Researcher: What surface of the target, small ribosomal subunit protein uS9, does this nanobody cover? Here are the sequences, each numbered sequentially.

Target: MTQQQYYYGTGRRKTAIARVRVYNTPGGSTVNGRPIDEVFTVGAWLRQAISPLQVTDLADKVTVVAKTHGGGTAGQAGAFAHGLARALVVMDENYRKPLRAAGLMTRDPRMKESKKYGLKRARKAPQYTKR

Starting nanobody: QVQLQESGGGLVQAGSSLRLACAATGSILSKYTRGWYRQAPGKQRGMVAIISSNGRTIYADSVKGRFTISRDNAKNTVYLQMNSLKPEDTATYYCHAYRLRFSDGDLDYDSYWGQGTQVTVSS

Here is the predicted structure of the unmutated complex.
Amino acid sequence: MTQQQYYYGTGRRKTAIARVRVYNTPGGSTVNGRPIDEVFTVGAWLRQAISPLQVTDLADKVTVVAKTHGGGTAGQAGAFAHGLARALVVMDENYRKPLRAAGLMTRDPRMKESKKYGLKRARKAPQYTKR
Amino acid sequence: QVQLQESGGGLVQAGSSLRLACAATGSILSKYTRGWYRQAPGKQRGMVAIISSNGRTIYADSVKGRFTISRDNAKNTVYLQMNSLKPEDTATYYCHAYRLRFSDGDLDYDSYWGQGTQVTVSS
């Protein structure tokens, strides 16, 4: 077994999938065995991919090893961020709230923050009920 | 400016050992993650081993138990001890130094590579 203790999360964005391992030790990040900066070469992609580390202040405290497939590189950066956020929550549940507030716990982060509180009108009705 | 220089590569017989070294100049890298990557012809560069600033190591499955990464911060140098070499270990080996942090919302990112050293393992 090649197990080194890690926390695991999967992420998705469009057709891209990321399988993310987080090790609680300082280090660099790899994607498909390559350094993350060689995979996400556009600065916006790299910033998106590692934004969960910024939100949690863990960039100098963890190592991330991921495998991605499907979609384009931008989609894979989003999938990576999603899987990383989920792995960080496995590591410490206290990260869920700030990661969710940053939109990193959903596969489509474009959802507006204010709309998630549509409780005043969200159930106009529906009525009914489902659970 | 930070520069990394690999040494210790060469042509060896299967079953032999080699020790690669990666010396850094231009800055002290004690807070960096250091690592070894390799690239065989026709393949993408892949991780072999990394060692964190606090000494914790992560290995690729294909080398675990045979290779050992270590660091000597006083010499600003990282080593890869490669035992029980196999023809499939034939590749160019690159060393890497990496550090990522956020400072007041700004990304502070350093990534440095060496030029590579060839390791060839004949059967």

Modeller: CDR2 meets the target's T25–G27 loop, the framework lies against its G33–E38 stretch, and CDR3 reaches the helix bearing I50, L53 and Q54. All structures and binding effects here are computed, not measured.

Researcher: Binder T33 in CDR1 touches target G27, and N54 in CDR2 hydrogen-bonds to target T25. Tell me what T33P with N54D does to predicted affinity.

Modeller: Raises it, so this becomes the parent sequence. P33 contacts target P26 and G27, while D54 only grazes T25. Proline may stiffen CDR1, though the swaps aren't separated.

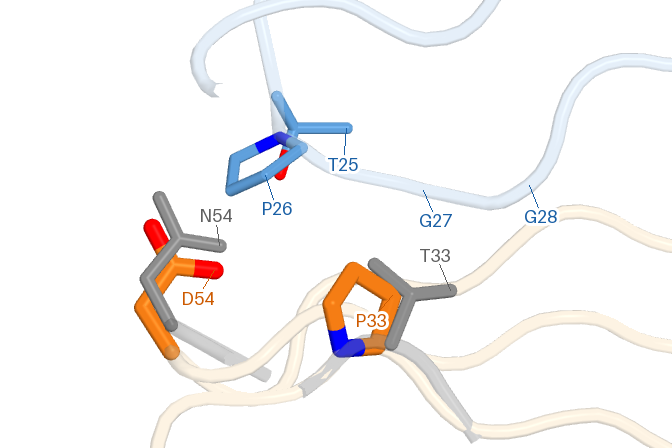
T33P and N54D beside target T25–G28, with old side chains gray, new ones orange and target residues blue. The close-ups each come from a single predicted structure, whose polar contacts are dashed; the text counts only contacts that most of the models share.

Researcher: In CDR3, Y98 touches target G28, L100 touches target I50 and A59, and D106 has no steady partner. With Y98N, L100Y and D106S, should we expect improvement?

Modeller: Yes, a large one is expected, and all three stay. The pose shifts. N98 and S106 make only glancing contact, but Y100 adds target G28, L53 and a hydrogen bond to S29. A ring with a hydroxyl plausibly suits this hydrophobic patch and its polar rim.

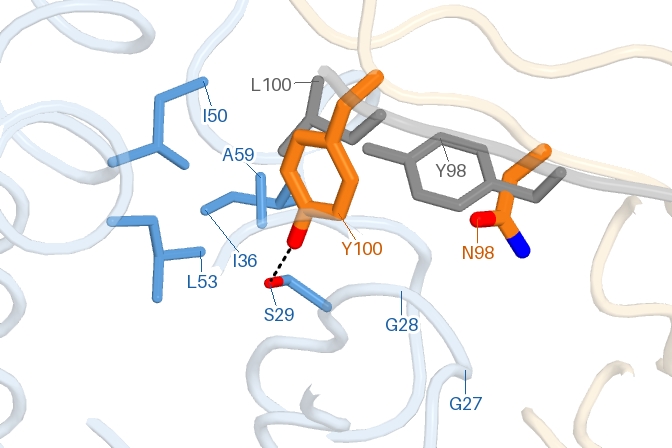
L100Y and Y98N near target G28, S29, I50, L53 and A59.

Researcher: P33 rests on target G27, and the binder's I50 in CDR2 brushes G27 and T30. Is predicted binding stronger or weaker with P33A and I50V?

Modeller: Much weaker. A33 still meets target G27, but V50 loses steady contact. Smaller side chains may support the loops less well.

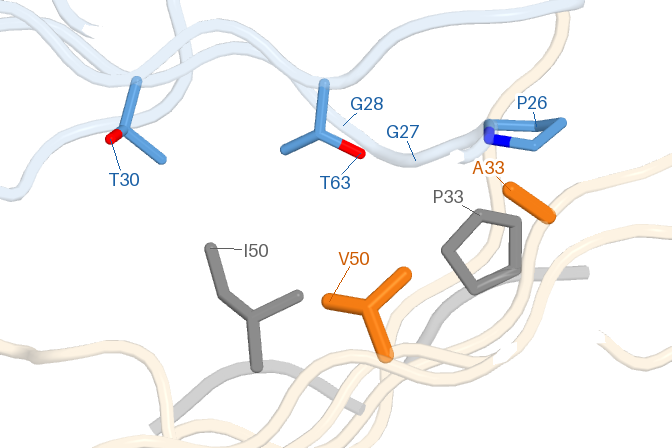
P33A and I50V near target P26, G27 and T30.

Researcher: S106 grazes target R47 and Q54. Y109 in CDR3 touches target G28, S29, I36, D37 and L46, hydrogen-bonding to S29's backbone. What are S106D and Y109W likely to do?

Modeller: Likely diminish binding greatly. D106 finds no steady partner, and W109 keeps only target D37 and L46. The larger ring may not fit tyrosine's niche.

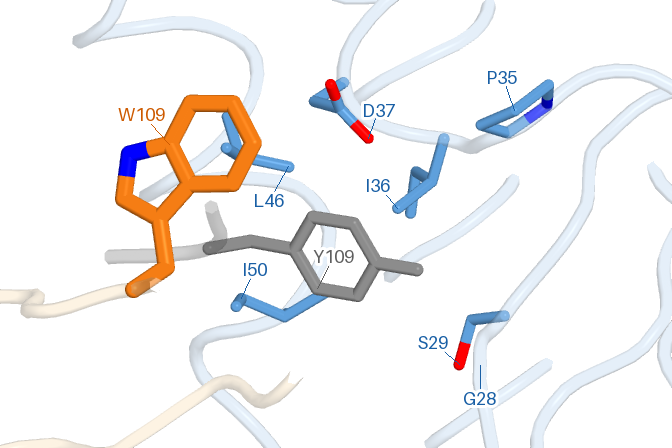
Y109W near target S29, I36, D37 and L46.

Researcher: In CDR2, S52 hydrogen-bonds to target T25 and S53 skims P26. Tell me what S52Y with S53G does to modelled affinity.

Modeller: Lowers it sharply. Y52 trades target T25 and P26 for T63, while G53 still skims P26. Losing hold of that loop may be the cost.

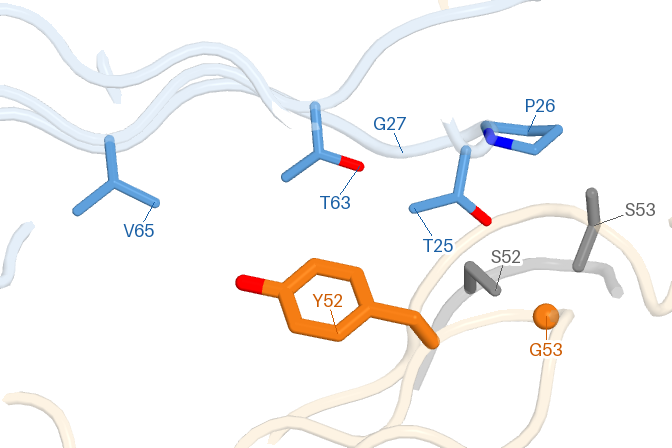
S52Y and S53G near target T25, P26 and T63.

Researcher: Also in CDR2, R56 hydrogen-bonds to target T25 and N24's backbone, and I58 touches target Y23 and T63. Should we expect R56K with I58L to help?

Modeller: Yes, improvement is expected, and both carry forward. K56 simply rests against target T25, and L58 keeps only Y23. These contacts don't explain the gain.

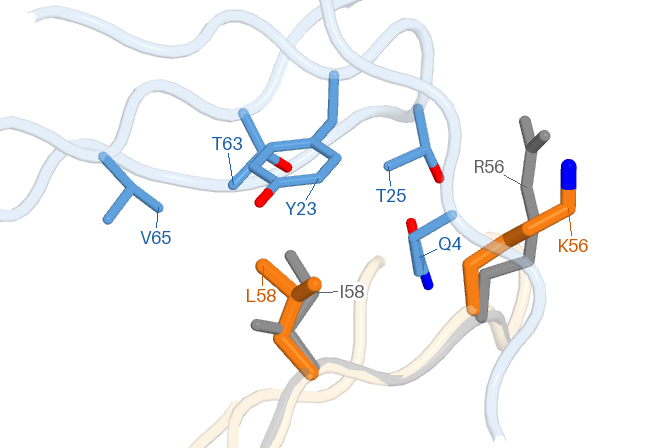
I58L and R56K near target Y23, T25 and T63.

Researcher: L58 touches target Y23, and S106 still grazes R47 and Q54. Is the L58I, S106D mutant predicted stronger or weaker?

Modeller: Weaker, although I58 regains target T63 and D106 forms a salt bridge with R47. Extra contacts need not mean a better design.

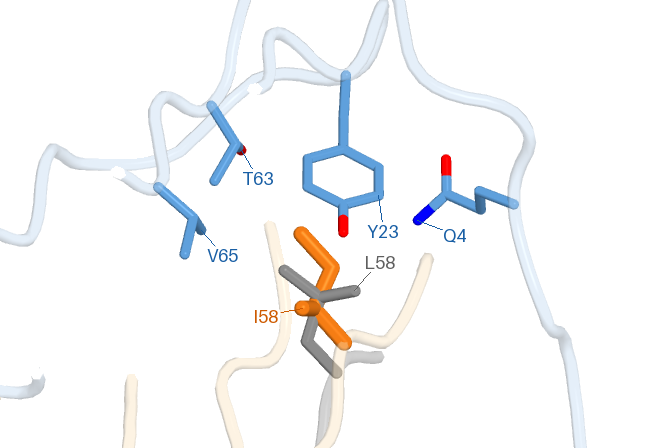
L58I near target Y23 and T63.

Researcher: In CDR3, D104 has no steady contact, while S111 hydrogen-bonds to target D37 through side chain and backbone. What are D104E and S111N likely to do?

Modeller: Likely diminish binding greatly. E104 remains unengaged, N111 loses the backbone bond, and binder G105 loses its bond to target Q54. Larger side chains may displace CDR3.

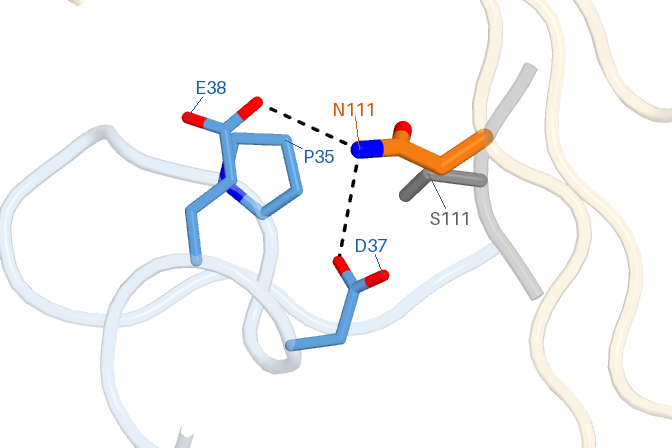
S111N near target P35, D37 and E38.

Researcher: In the parent sequence, S53 shares a backbone hydrogen bond with target P26, and D54 bonds to T25. Tell me what S53V with D54Y does to predicted affinity.

Modeller: Lowers it sharply. No reliable binding arrangement emerges, so I can only suggest that this turn dislikes bulky, less polar replacements.

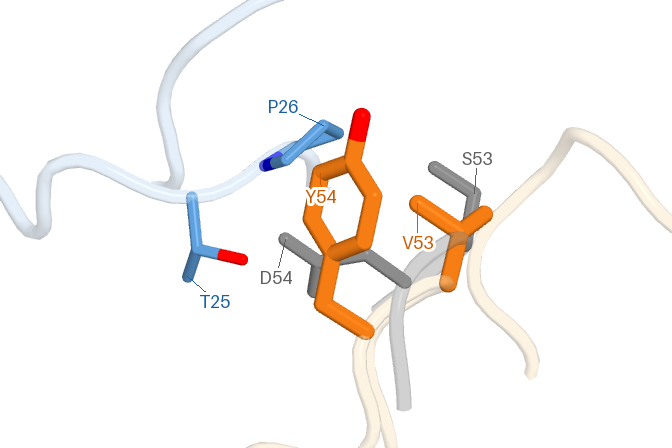
D54Y and S53V by target T25 and P26.

Researcher: Y100 covers target I50, L53 and A59, Y109 lies along I36 and D37, and both bond to S29. With Y100P and Y109L, should we expect improvement?

Modeller: No, expect a steep decline. The binder's placement becomes uncertain. Both aromatic rings are gone, and proline may also distort CDR3.

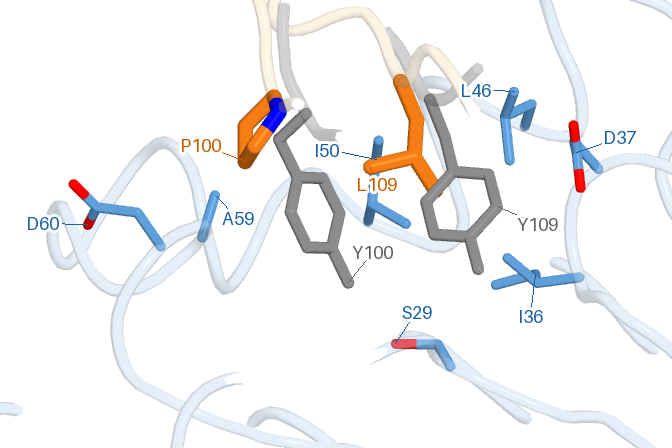
Y109L and Y100P near target S29, I36, D37 and I50.

Researcher: H96 in CDR3 touches target P35, while L107 joins Y100 on target I50, L53 and A59. Is H96S, Y100R, L107R predicted stronger or weaker?

Modeller: Much weaker, with no trustworthy complex. Two positive charges probably suit that hydrophobic patch poorly, though H96S may contribute.

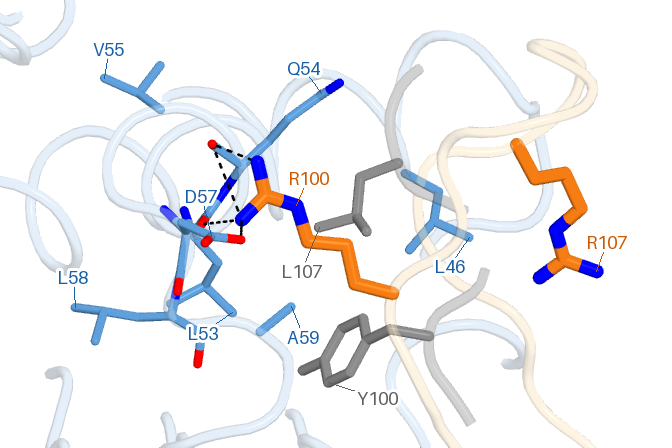
Y100R and L107R near target L53, Q54 and A59.

Researcher: S52 holds target T25 and P26, and F102 in CDR3 touches target Q54. What are S52R and F102Y likely to do?

Modeller: Likely nothing much, so neither is kept. R52 stretches across the target loop and hydrogen-bonds to Q4, perhaps offsetting the lost T25 bond. Y102 still meets target Q54.

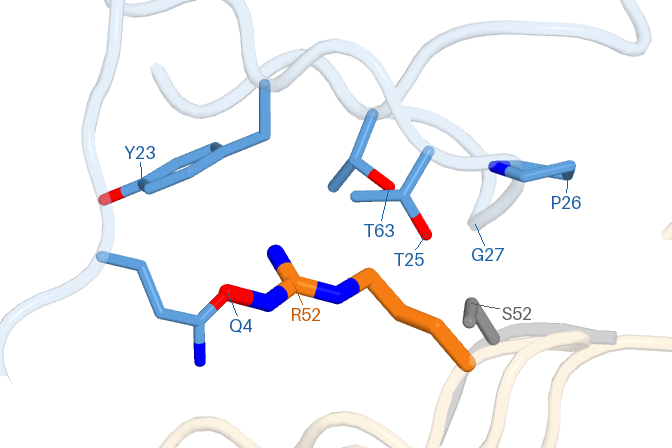
S52R near target Q4, Y23, T25, P26 and T63.

Researcher: L29 in CDR1 has no steady contact, and D108 in CDR3 forms a salt bridge with target R47. Tell me what L29D with D108R does to predicted affinity.

Modeller: Raises it, and both join the parent sequence. Neither new residue steadily touches the target, while binder Y109 gains target P35 and loses its S29 bond. The salt bridge seems dispensable, but the gain has no clear explanation.

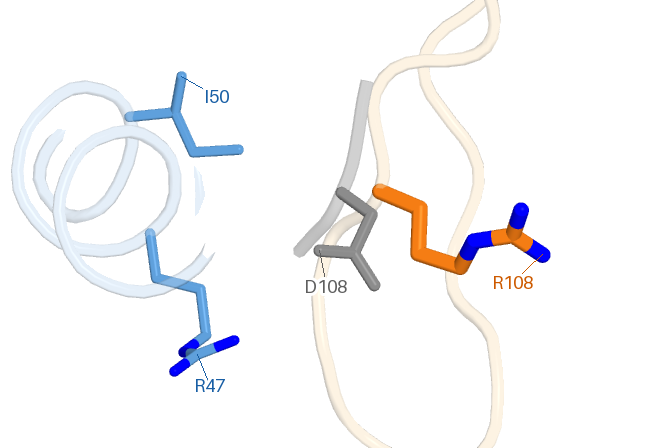
D108R near target R47 and I50.

Researcher: K56 rests on target T25, and S111 bonds to target D37. Should we expect K56N with S111H to help?

Modeller: No, expect a large decline. N56 bonds to target Q4 and T25, and H111 keeps the D37 bond while adding P35 and E38. Binder Y37 and Y109 lose contacts, so histidine may crowd its surroundings.

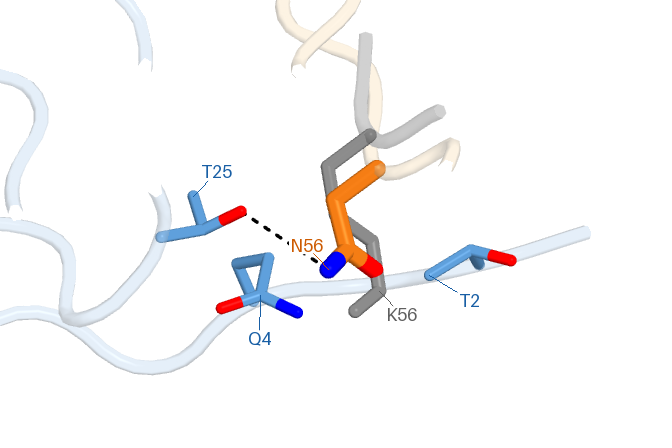
K56N near target T2, Q4 and T25.

Researcher: S52 and S111 hydrogen-bond to target T25 and D37, respectively. Is S52K with S111L predicted stronger or weaker?

Modeller: Much weaker, and the docking is unreliable. Leucine's side chain cannot hydrogen-bond to target D37, a plausible cause, though lysine may share the blame.

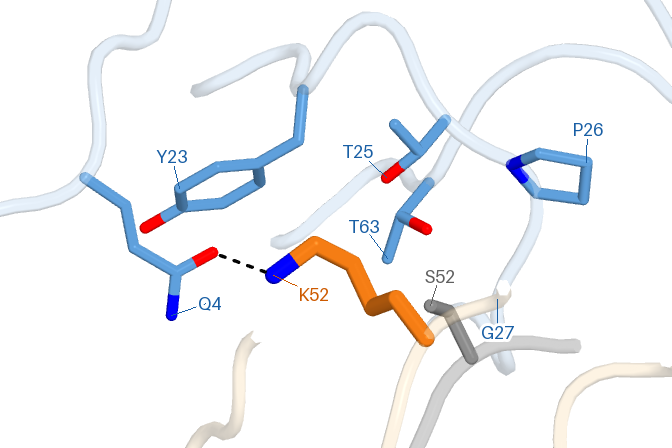
S52K near target Q4, T25 and P26.

Researcher: P33 touches target G27, Y100 spans target S29 and the hydrophobic patch, and F102 meets target Q54. What are P33S, Y100L and F102L likely to do?

Modeller: Likely diminish binding greatly. S33 keeps target G27, but L100 loses S29 and L53, and L102 makes only faint contact. Leucines probably cover this surface less well than rings.

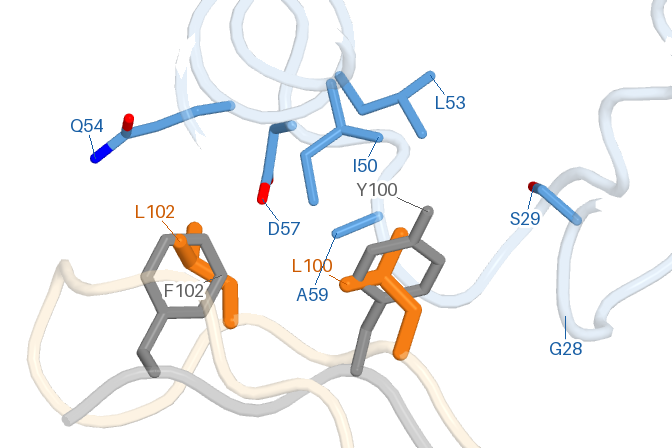
Y100L and F102L near target S29, I50, L53, Q54 and A59.

Researcher: S53 bonds to target P26's backbone, and Y100 bonds to S29 while covering I50, L53 and A59. Tell me what S53T with Y100W does to predicted affinity.

Modeller: Leaves it about unchanged, so the parent sequence stands. T53 keeps the backbone bond. W100 covers the patch, adds target I36 and D60, and bonds to A59's backbone instead of S29. Aromatic bulk may matter more than that particular bond.

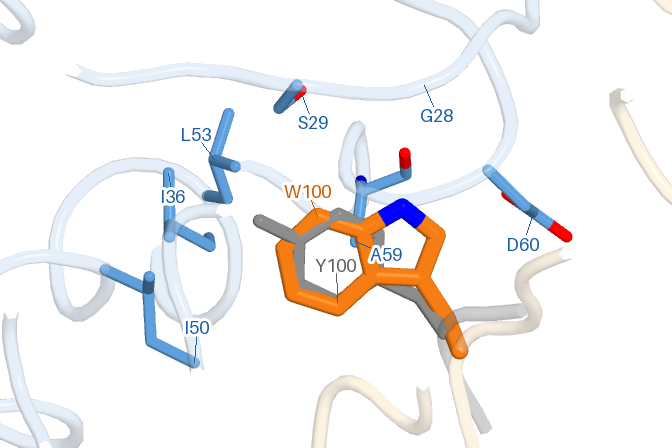
Y100W near target S29, I36, I50, L53, A59 and D60.

Researcher: Which design is best overall?

Modeller: The one carrying L29D, T33P, N54D, R56K, I58L, Y98N, L100Y, D106S and D108R. Its predicted binding is far better than at the start, with a confidently modelled interface.

Final nanobody: QVQLQESGGGLVQAGSSLRLACAATGSIDSKYPRGWYRQAPGKQRGMVAIISSDGKTLYADSVKGRFTISRDNAKNTVYLQMNSLKPEDTATYYCHANRYRFSDGSLRYDSYWGQGTQVTVSS

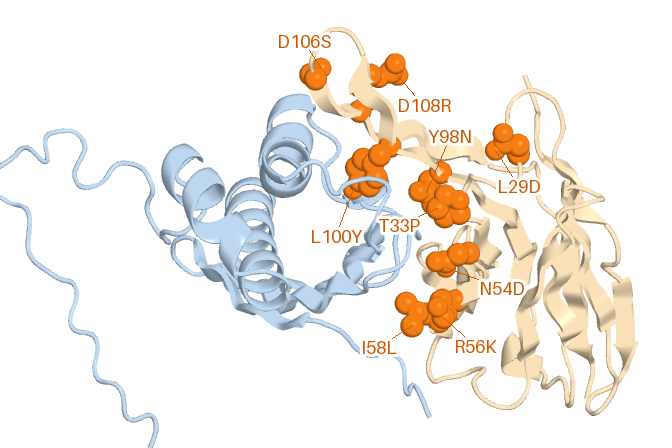
The final complex, target pale blue and binder pale orange, with side chains that differ from the start as orange spheres.

Researcher: What does this target want from a binder?

Modeller: The predictions favor a large aromatic at binder position 100, with L107 beside it, over target I50, L53 and A59, and a ring at 102 against Q54. They favor Y109 along target P35–D37 and a small hydrogen-bonding S111 at D37. At the target's T25–G27 loop, they favor P33 and small polar residues at 52–54, although one mutant tolerates R52. Binder Y37, R45, M47 and W113, all unaltered framework residues, hold the target's G33–E38 stretch.

They argue against charge or proline on the hydrophobic patch, enlarging position 111, and chasing salt bridges to target R47. Since the swaps all come in groups, each single-position preference remains an inference.